Mutational analysis of a minibinder against Imm1

The target is the immunity protein Imm1 from Actinopolyspora.

Target sequence: MTIRAKHFEFEPDSTVTKNLHESTLATGSDVETFLARLLDPNANEAILTHESRPTKQHPLTGRTPPDHSLRIAVAGGYGYAEYTGPGHWCQAVGDPASPEYHTSRSETMRAGNGLSFPTLTRLVTEFLETGELPQLVTWREQADPSVTHPS

Starting minibinder: MKEYKLFLAEFDEDEFDISDSDALDTFYADDLSSAISDMAVFVKKNGLKDEGEYALKSKNDLGDTVYSFVRLEDGFLSLQ

A model of the two together, with the target as the first chain:
């Protein structure tokens, strides 16, 4: 029913160097408004988790990471999506003309994986509605799904 | 007046939730700039040093939780 979204916004010439925003997206309108914020050149990629999905650890410990993430980046007129979860480490396939994009964490969104902004919006809205890997687009697996996140 | 909770910032902030029980102090101020002034006083009085960035937790007008990462300048803390 809801997505928890986290992203940084930078203020490179002030005492406040960056702001970490935590947003709750409950509707398609919330998704649209949120993704428009990522168009700000000072906004970094976002990490989205669906709050209906299980966590990896017992919730009573106070730190229970989600079993998945949907990483969203907007750059150069394109939207990129990377999903990591049980059995998946994959990137959405998009416009063949879209360039390679390097995230702030040095992860590569491959050339050809950039989506139009309307398609990105529909992808995240499907994620909100289902909590599962969106079916709207084709996905390319990056590695054997048994492998954990590279770091 | 708004509530600002002060935390020692983690370098890898996008992977963790910060528990309110980890707050170093709580300030009540009219705006972020005033809360930063309160933070600077608290840090100086308690002999805290550059062991990492500090974060002030608050709510914005949209109801989002915001962690503002702060480095003090010009005579309050060493520049980072």
């Amino acid at each position: 029913m809801t997505i928890r979204a986290k992203h940084f916004e930078f203020e490179p010439d002030s005492t406040v160097t960056k702001n970490l925003h935590e947003s709750t997206l409950a509707t398609g309108s919330d998704v649209e408004t949120f993704l428009a914020r990522l168009l700000d050149p000072n906004a970094n990629e976002a990490i989205l988790t669906h709050e209906s999905r299980p966590t990896k650890q017992h919730p009573l410990t106070g730190r229970t990471p989600p079993d998945h993430s949907l990483r969203i980046a907007v750059a150069g007129g394109y939207g990129y999506a990377e999903y990591t979860g049980p059995g998946h480490w994959c990137q959405a396939v998009g416009d063949p003309a879209s360039p390679e994009y390097h995230t702030s964490r040095s992860e590569t969104m491959r050339a050809g994986n950039g989506l139009s902004f309307p398609t990105l919006t529909r992808l995240v809205t499907e994620f909100l509605e289902t909590g599962e890997l969106p079916q709207l687009v084709t996905w390319r697996e990056q590695a054997d799904p048994s492998v954990t996140h590279p770091s | 007046m708004k509530e600002y909770k002060l935390f020692l910032a983690e370098f890898d902030e996008d992977e963790f939730d910060i528990s309110d029980s980890d707050a170093l102090d709580t300030f009540y101020a009219d705006d972020l700039s005033s809360a930063i002034s309160d933070m600077a006083v608290f840090v100086k009085k308690n002999g805290l040093k550059d062991e990492g960035e500090y974060a002030l937790k608050s709510k914005n007008d949209l109801g989002d939780t915001v962690y503002s990462f702060v480095r003090l300048e010009d005579g309050f803390l060493s520049l980072q």

All structures, and every gain, loss or neutral effect described here, are computational predictions rather than measurements.

1. D12Q removes the charge from a binder loop residue that grazes target R105. The predicted effect on binding is a loss, so the starting design remains the baseline, the best design so far against which each variant is compared. The variant cannot be placed reliably on the target. Aspartate may offer an attraction to the arginine that neutral glutamine lacks.

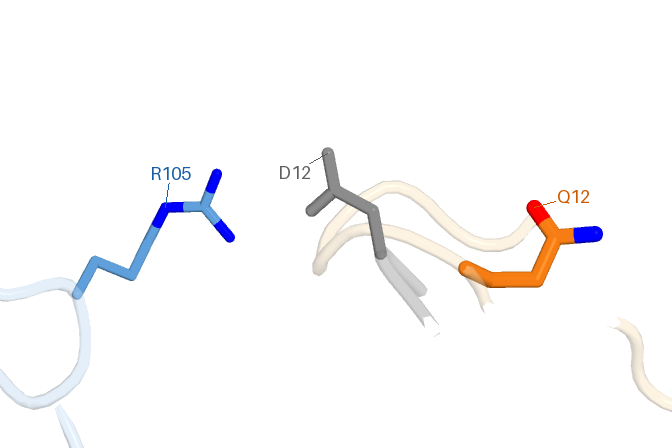
D12Q near target R105, with the old side chain in gray, the new one in orange and target residues in blue. Each close-up shows one of several predicted models, with close polar atoms joined by dashes; some don't hold up in repeat predictions, and the text doesn't count them.

2. F69N alters binder strand 4, where the phenylalanine rests against target F8 and K18 and pairs its backbone with target T17 and K18. Of the two designs, the baseline is predicted to bind far better. No dependable complex emerges. Asparagine retains the backbone groups, so the likely cause is the loss of the ring's nonpolar surface.

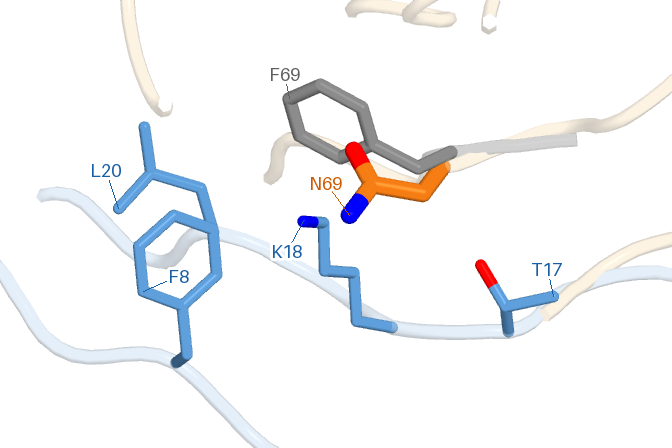
F69N beside target F8, T17, K18 and L20.

3. E13Y+F16Y+I36M+Y67I spans several parts of the binder. Its loop residues E13 and F16 touch target F8 and, faintly, K6, respectively, while its helix residue I36 brushes target T15 and V16. Binder Y67 pairs its backbone with target L20 and lies against L20 and E22. The change greatly hurts predicted binding. The binding mode becomes uncertain, and no single mutation can be blamed.

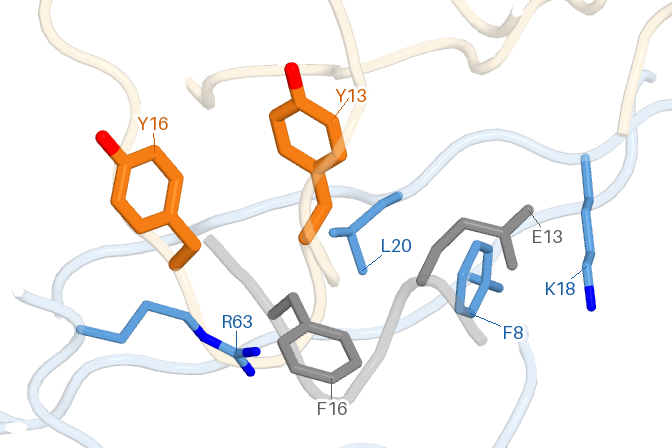
F16Y and E13Y with target F8, K18, L20 and R63.

4. E13D shortens the acidic loop side chain lying against target F8. The computed result is a gain in binding, and this variant becomes the baseline. Binder D13 keeps the F8 contact and adds a salt bridge to target R105. The shorter side chain probably holds its carboxylate in a better position to meet the arginine.

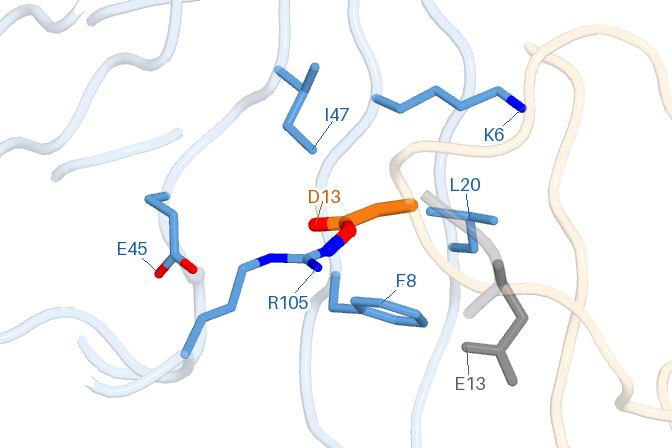
E13D among target F8, I47 and R105.

5. D13L+D64Q+V66Y+F69D replaces the binder aspartates that bridge to target R105 and R37, respectively. It also alters strand 4 where binder V66 meets target N19 and H21 and binder F69 meets target F8 and K18. The baseline is expected to be much the better binder. The variant finds no convincing position. Lost charge pairing and the missing ring are both plausible causes, the latter consistent with F69N.

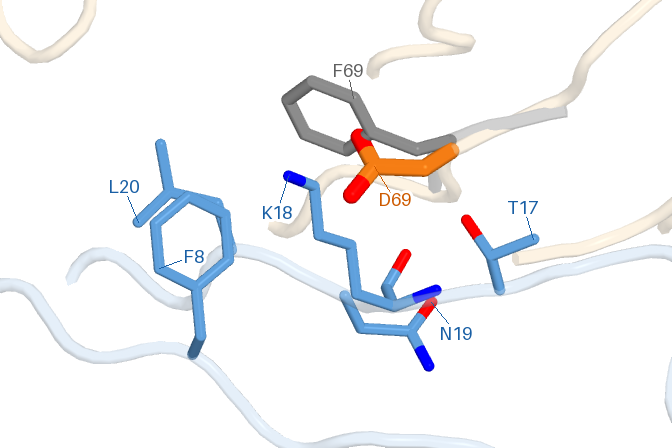
F69D near target F8, T17, K18 and L20.

6. F11L+D13E+D22E+K49E restores glutamate at binder position 13, where aspartate touches target F8 and R105, and changes three loop residues with no persistent target contact. Modelled binding suffers heavily, and no reliable pose remains. Undoing E13D probably contributes, although the other mutations may matter too.

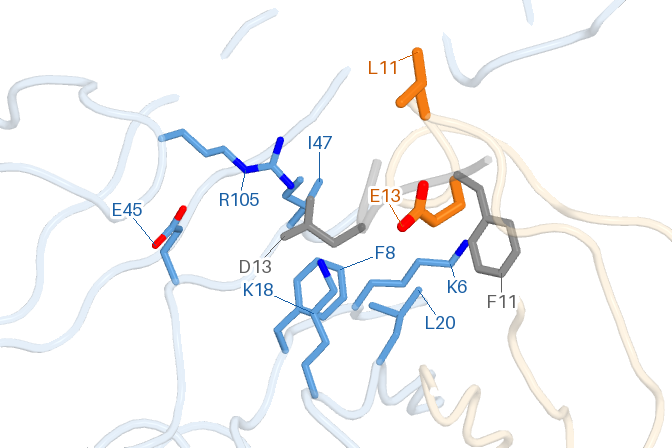
D13E and F11L with target F8, L20 and R105.

7. E15R+F16W alters the binder loop beside target K6, which hydrogen-bonds to the backbone of binder E15 and touches binder F16. The prediction is a large loss. The complex is poorly defined. The new arginine could be repelled by this basic region, or the tryptophan could crowd it, but the effects are not separated.

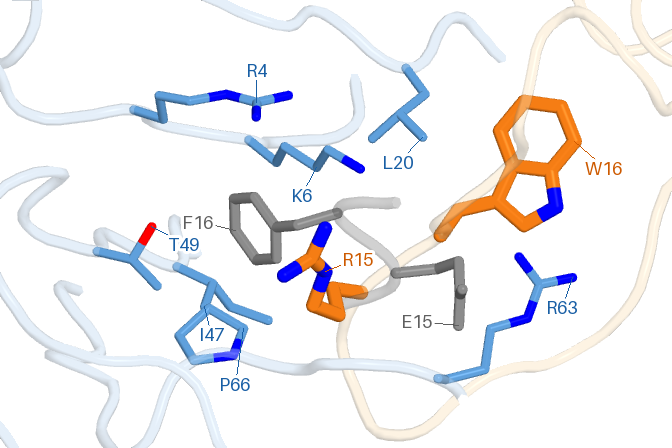
F16W and E15R near target R4, K6 and P66.

8. S19L+D22E+K49D+L79P changes four binder loop residues, of which only L79 has a steady contact, with target T15. The comparison strongly favors the baseline in predicted binding. The variant's placement is unresolved, and the few contacts at these positions do not explain why.

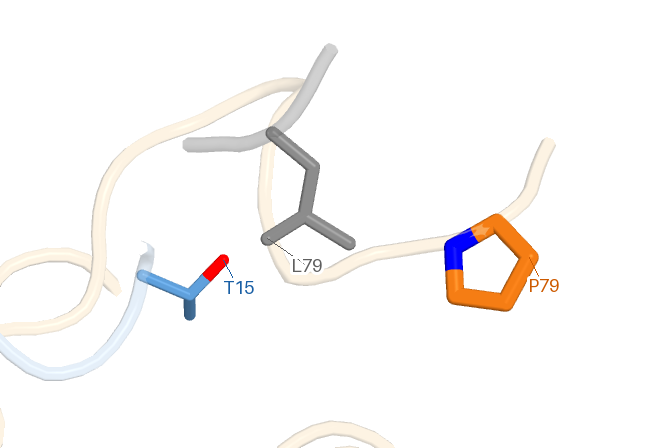
L79P beside target T15.

9. D13V+L32S replaces the binder aspartate that touches target F8 and bridges to R105, along with a helix leucine that skims target V16. The change helps predicted binding, and both mutations enter the baseline. Binder V13 now lies against target L20, while S32 makes no lasting contact. Binder F69 gains a backbone hydrogen bond to target T17, and binder F16 loosens from target K6. Nonpolar contact may compensate for the lost salt bridge, though neither mutation can be credited alone.

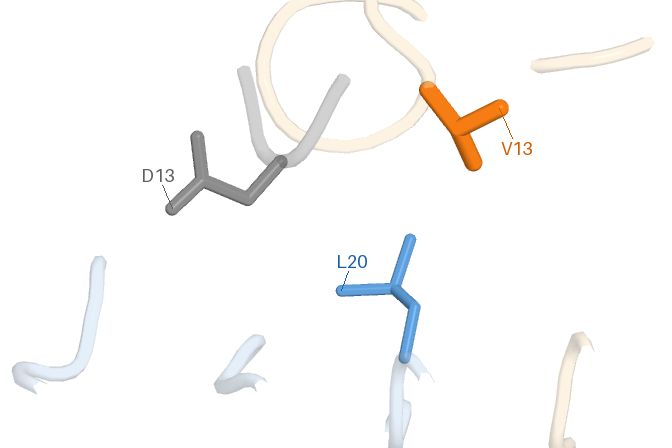
D13V beside target L20.

10. L62V+D64E+Y67L+L77N alters strand 4 and nearby loops. Binder D64 touches target E22, hydrogen-bonds to S23 and bridges to R37, while binder Y67 pairs with and rests against target L20. Binder L62 and L77 graze target R37 and T15, respectively. Computed binding falls sharply, with no trustworthy pose. Glutamate may be too long for the geometry at position 64, or leucine a poor substitute for the tyrosine ring.

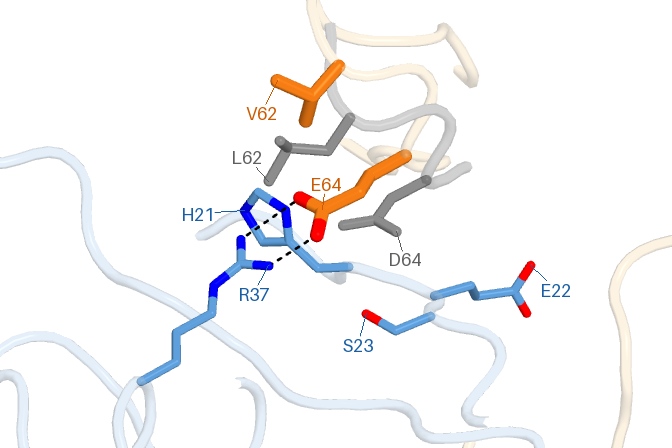
D64E and L62V with target H21, E22, S23 and R37.

11. L62Y enlarges a binder loop residue in marginal contact with target R37. Of the two, the baseline is the better predicted binder. The tyrosine makes no steady contact, and binder D64 loses its hydrogen bond to target S23, although binder F16 gains a backbone hydrogen bond to target K6. The ring may disturb the start of strand 4 without adding useful contact.

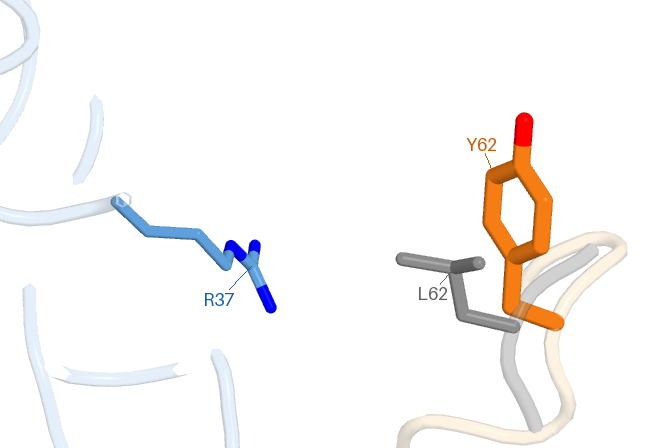
L62Y near target R37.

12. T65S removes a methyl group from a strand 4 residue whose backbone pairs with target E22. This change severely weakens predicted binding and leaves the pose uncertain. Serine can make the same backbone bonds, so the contacts offer no direct explanation. Beta-branched threonine favors extended strands, however, and may help hold this one in shape.

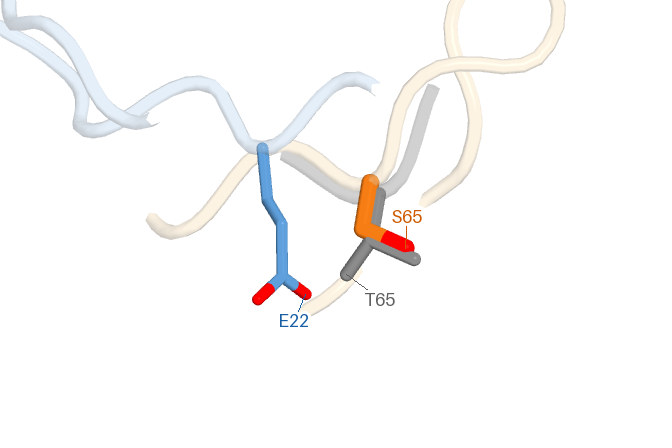
T65S beside target E22.

13. D14N+F16E+E53G+Y67L neutralizes binder D14, which touches target F8 and L20 and bridges to R105. It also replaces binder F16, E53 and Y67, which respectively brush target K6, hydrogen-bond to T17 and pair with L20. The estimate is a large loss of binding. No credible arrangement is found. The missing salt bridge is one candidate, and Y67L, shared with variant 10, is another.

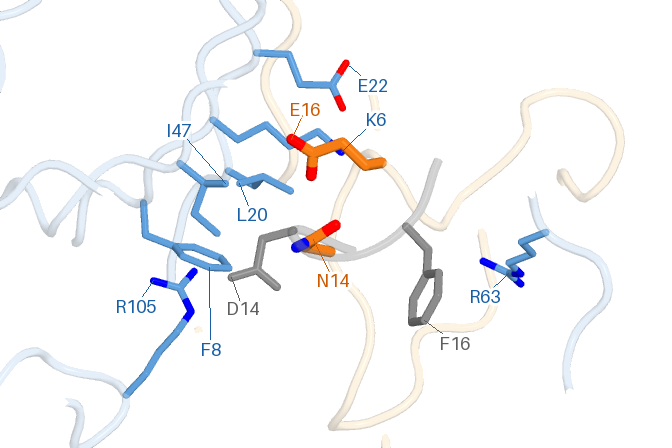
D14N and F16E with target K6, F8, L20 and R105.

14. V13D+D14E+F16M+L79P reworks the same loop and the binder's tail. Beforehand, binder V13 touches target L20, binder D14 meets target F8, L20 and R105, binder F16 skims target K6, and binder L79 rests against target S14 and T15. The variant is predicted to bind better and becomes the baseline. Binder D13 touches target F8 and I47 and bridges to R105, while binder E14 touches target I47 and bridges to R71 and R105. Binder M16 contacts target P66 and makes a backbone hydrogen bond to R4, and binder D12 settles against target F8. Binder P79 only grazes target S14, and binder D17 loses a backbone hydrogen bond to target R63. Fuller pairing of acids with arginines plausibly outweighs these losses, although no mutation is isolated.

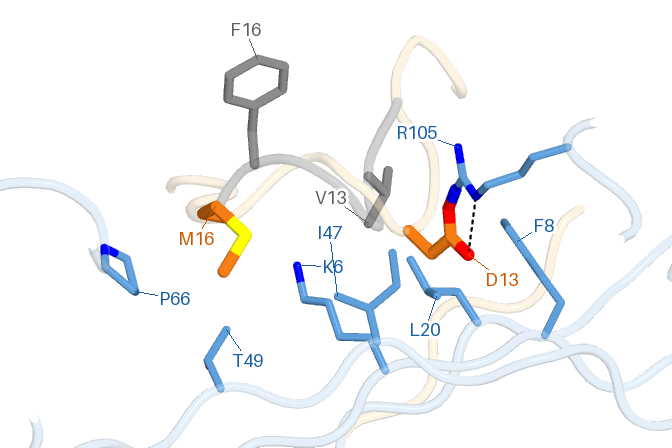
F16M and V13D among target F8, I47, P66 and R105.

15. S32L+L62Y restores leucine where the binder's helix serine has no steady contact, and enlarges the loop residue grazing target R37. The change hurts modelled binding. Binder L32 and Y62 reach target V16 and R37, respectively, and binder N60 hydrogen-bonds to target H21. However, binder F11 leaves target L20, and binder D12 and D13 leave target F8. The added contacts may come at the acidic loop's expense, and L62Y was already unfavorable alone.

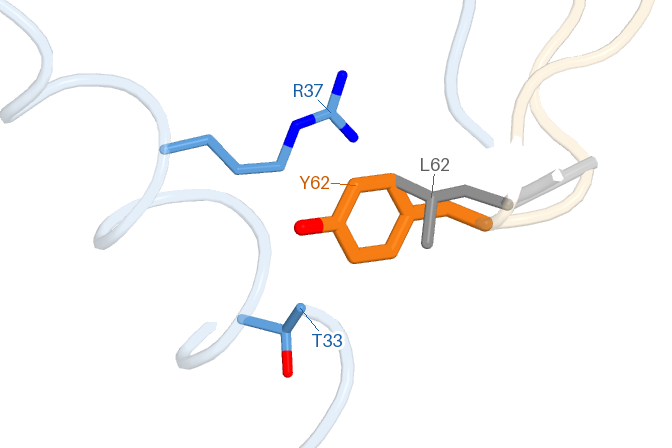
L62Y near target T33 and R37.

16. D13L+E14W+D64T+S78N replaces binder D13 and E14, which bridge to target R105 (E14 also to R71), and binder D64, which engages target S23 and R37. Binder S78 only brushes target T15. The prediction is a steep loss, without a well-defined complex. Removing acids from both ends of the interface probably leaves those arginines without partners.

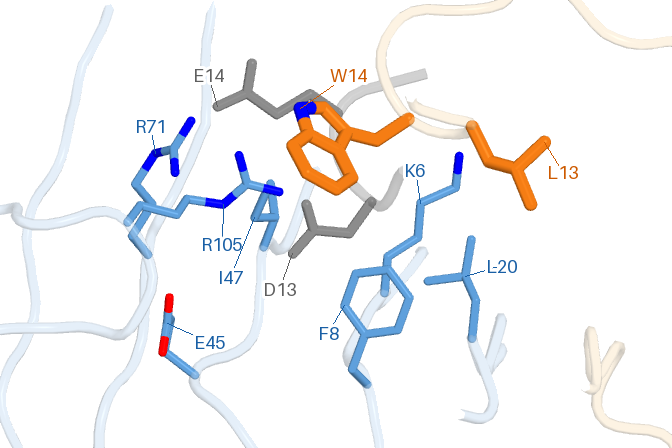
E14W and D13L with target F8, I47, R71 and R105.

17. M16E+D64S+R71M+L77K changes binder M16, which contacts target R4 and P66, and binder D64, which contacts target S23 and R37. Binder R71 grazes target T15, and binder L77 has no steady partner. The baseline is computed to bind far better. The variant has no settled pose. Glutamate may suit the nonpolar proline poorly, and serine cannot form the salt bridge.

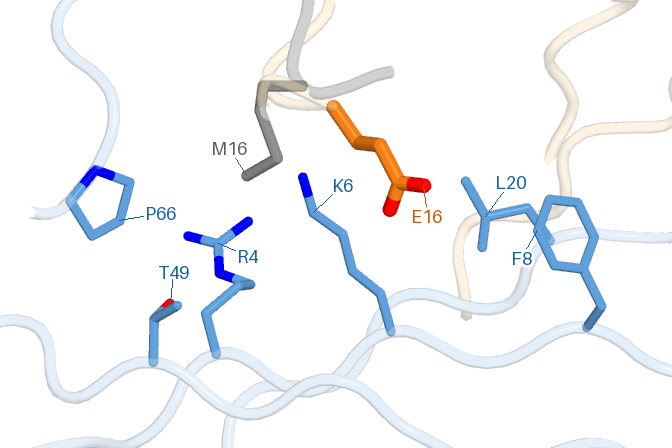
M16E near target R4, K6, T49 and P66.

18. S68T adds a methyl group to a strand 4 serine that touches target V16 and hydrogen-bonds to N19. The change greatly hurts predicted binding. Threonine keeps the hydrogen bond but touches target T17 instead of V16. Binder M16 and F69 gain contact with target L20, and binder N60 hydrogen-bonds to target H21. Meanwhile, binder F11, D12 and D13 lose target L20, F8 and I47, respectively. The extra bulk may shift the binder enough to unseat its loop.

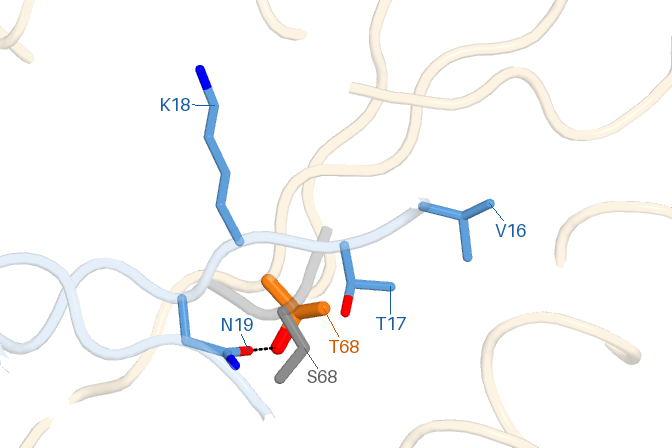
S68T beside target V16, T17, K18 and N19.

19. S78V makes a binder tail residue nonpolar where it lightly touches target T15. The computed outcome is a large loss. Valine keeps that faint contact, yet binder F11 loses target L20, and binder D12 and D13 lose target F8. The local contacts do not explain this distant effect.

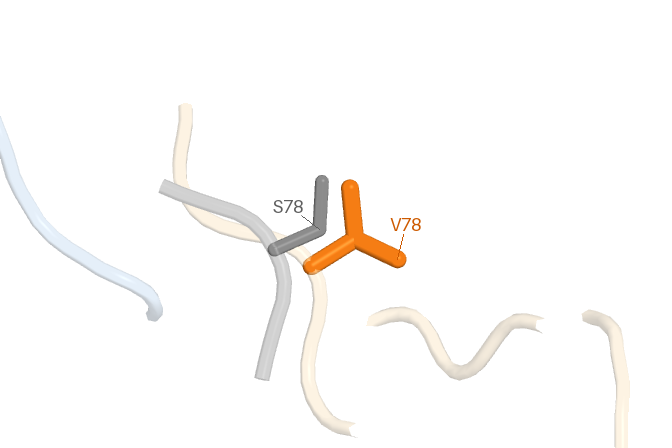
S78V, with no target residue close enough to be drawn.

The best design overall is variant 14, which differs from the start by E13D+D14E+F16M+L32S+L79P. It is predicted to bind far better than the starting design, with a confidently modelled interface.

Final sequence: MKEYKLFLAEFDDEEMDISDSDALDTFYADDSSSAISDMAVFVKKNGLKDEGEYALKSKNDLGDTVYSFVRLEDGFLSPQ

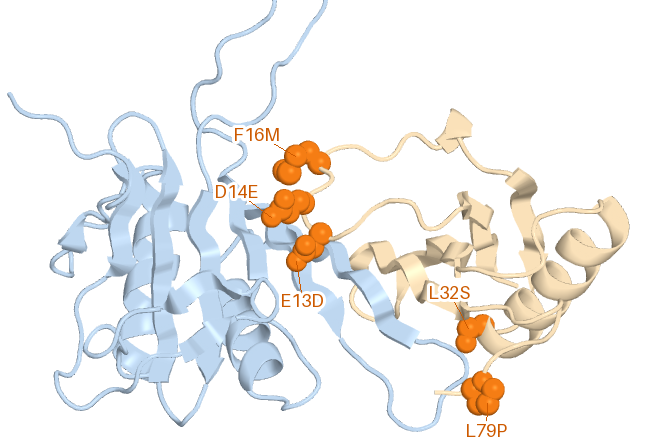
The final complex, with the target in pale blue, the binder in pale orange and side chains that differ from the start as orange spheres.

For this target, the predictions favor a binder strand, positions 64 to 70, that pairs its backbone with target T17, K18, L20 and E22. Its preferred side chains are aspartate at 64 for target S23 and R37, threonine at 65, a small serine at 68 for target N19, and an aromatic ring at 69 against target F8 and K18. Binder V66, Y67 and V70 add contact with target N19 and H21, L20, and V16, respectively, though none was changed alone.

The predictions also favor an acidic binder loop at positions 12 to 14, lying across target F8 and I47 and reaching R71 and R105, flanked by nonpolar F11 and M16 against target L20 and P66. Aspartate is preferred to glutamate at binder position 13, although valine is accommodated alongside L32S. Changes to avoid in the binder include neutralizing D12, stripping several acids at once, making position 69 small and polar, swapping serine and threonine at 65 or 68, and placing tyrosine at 62 or valine at 78.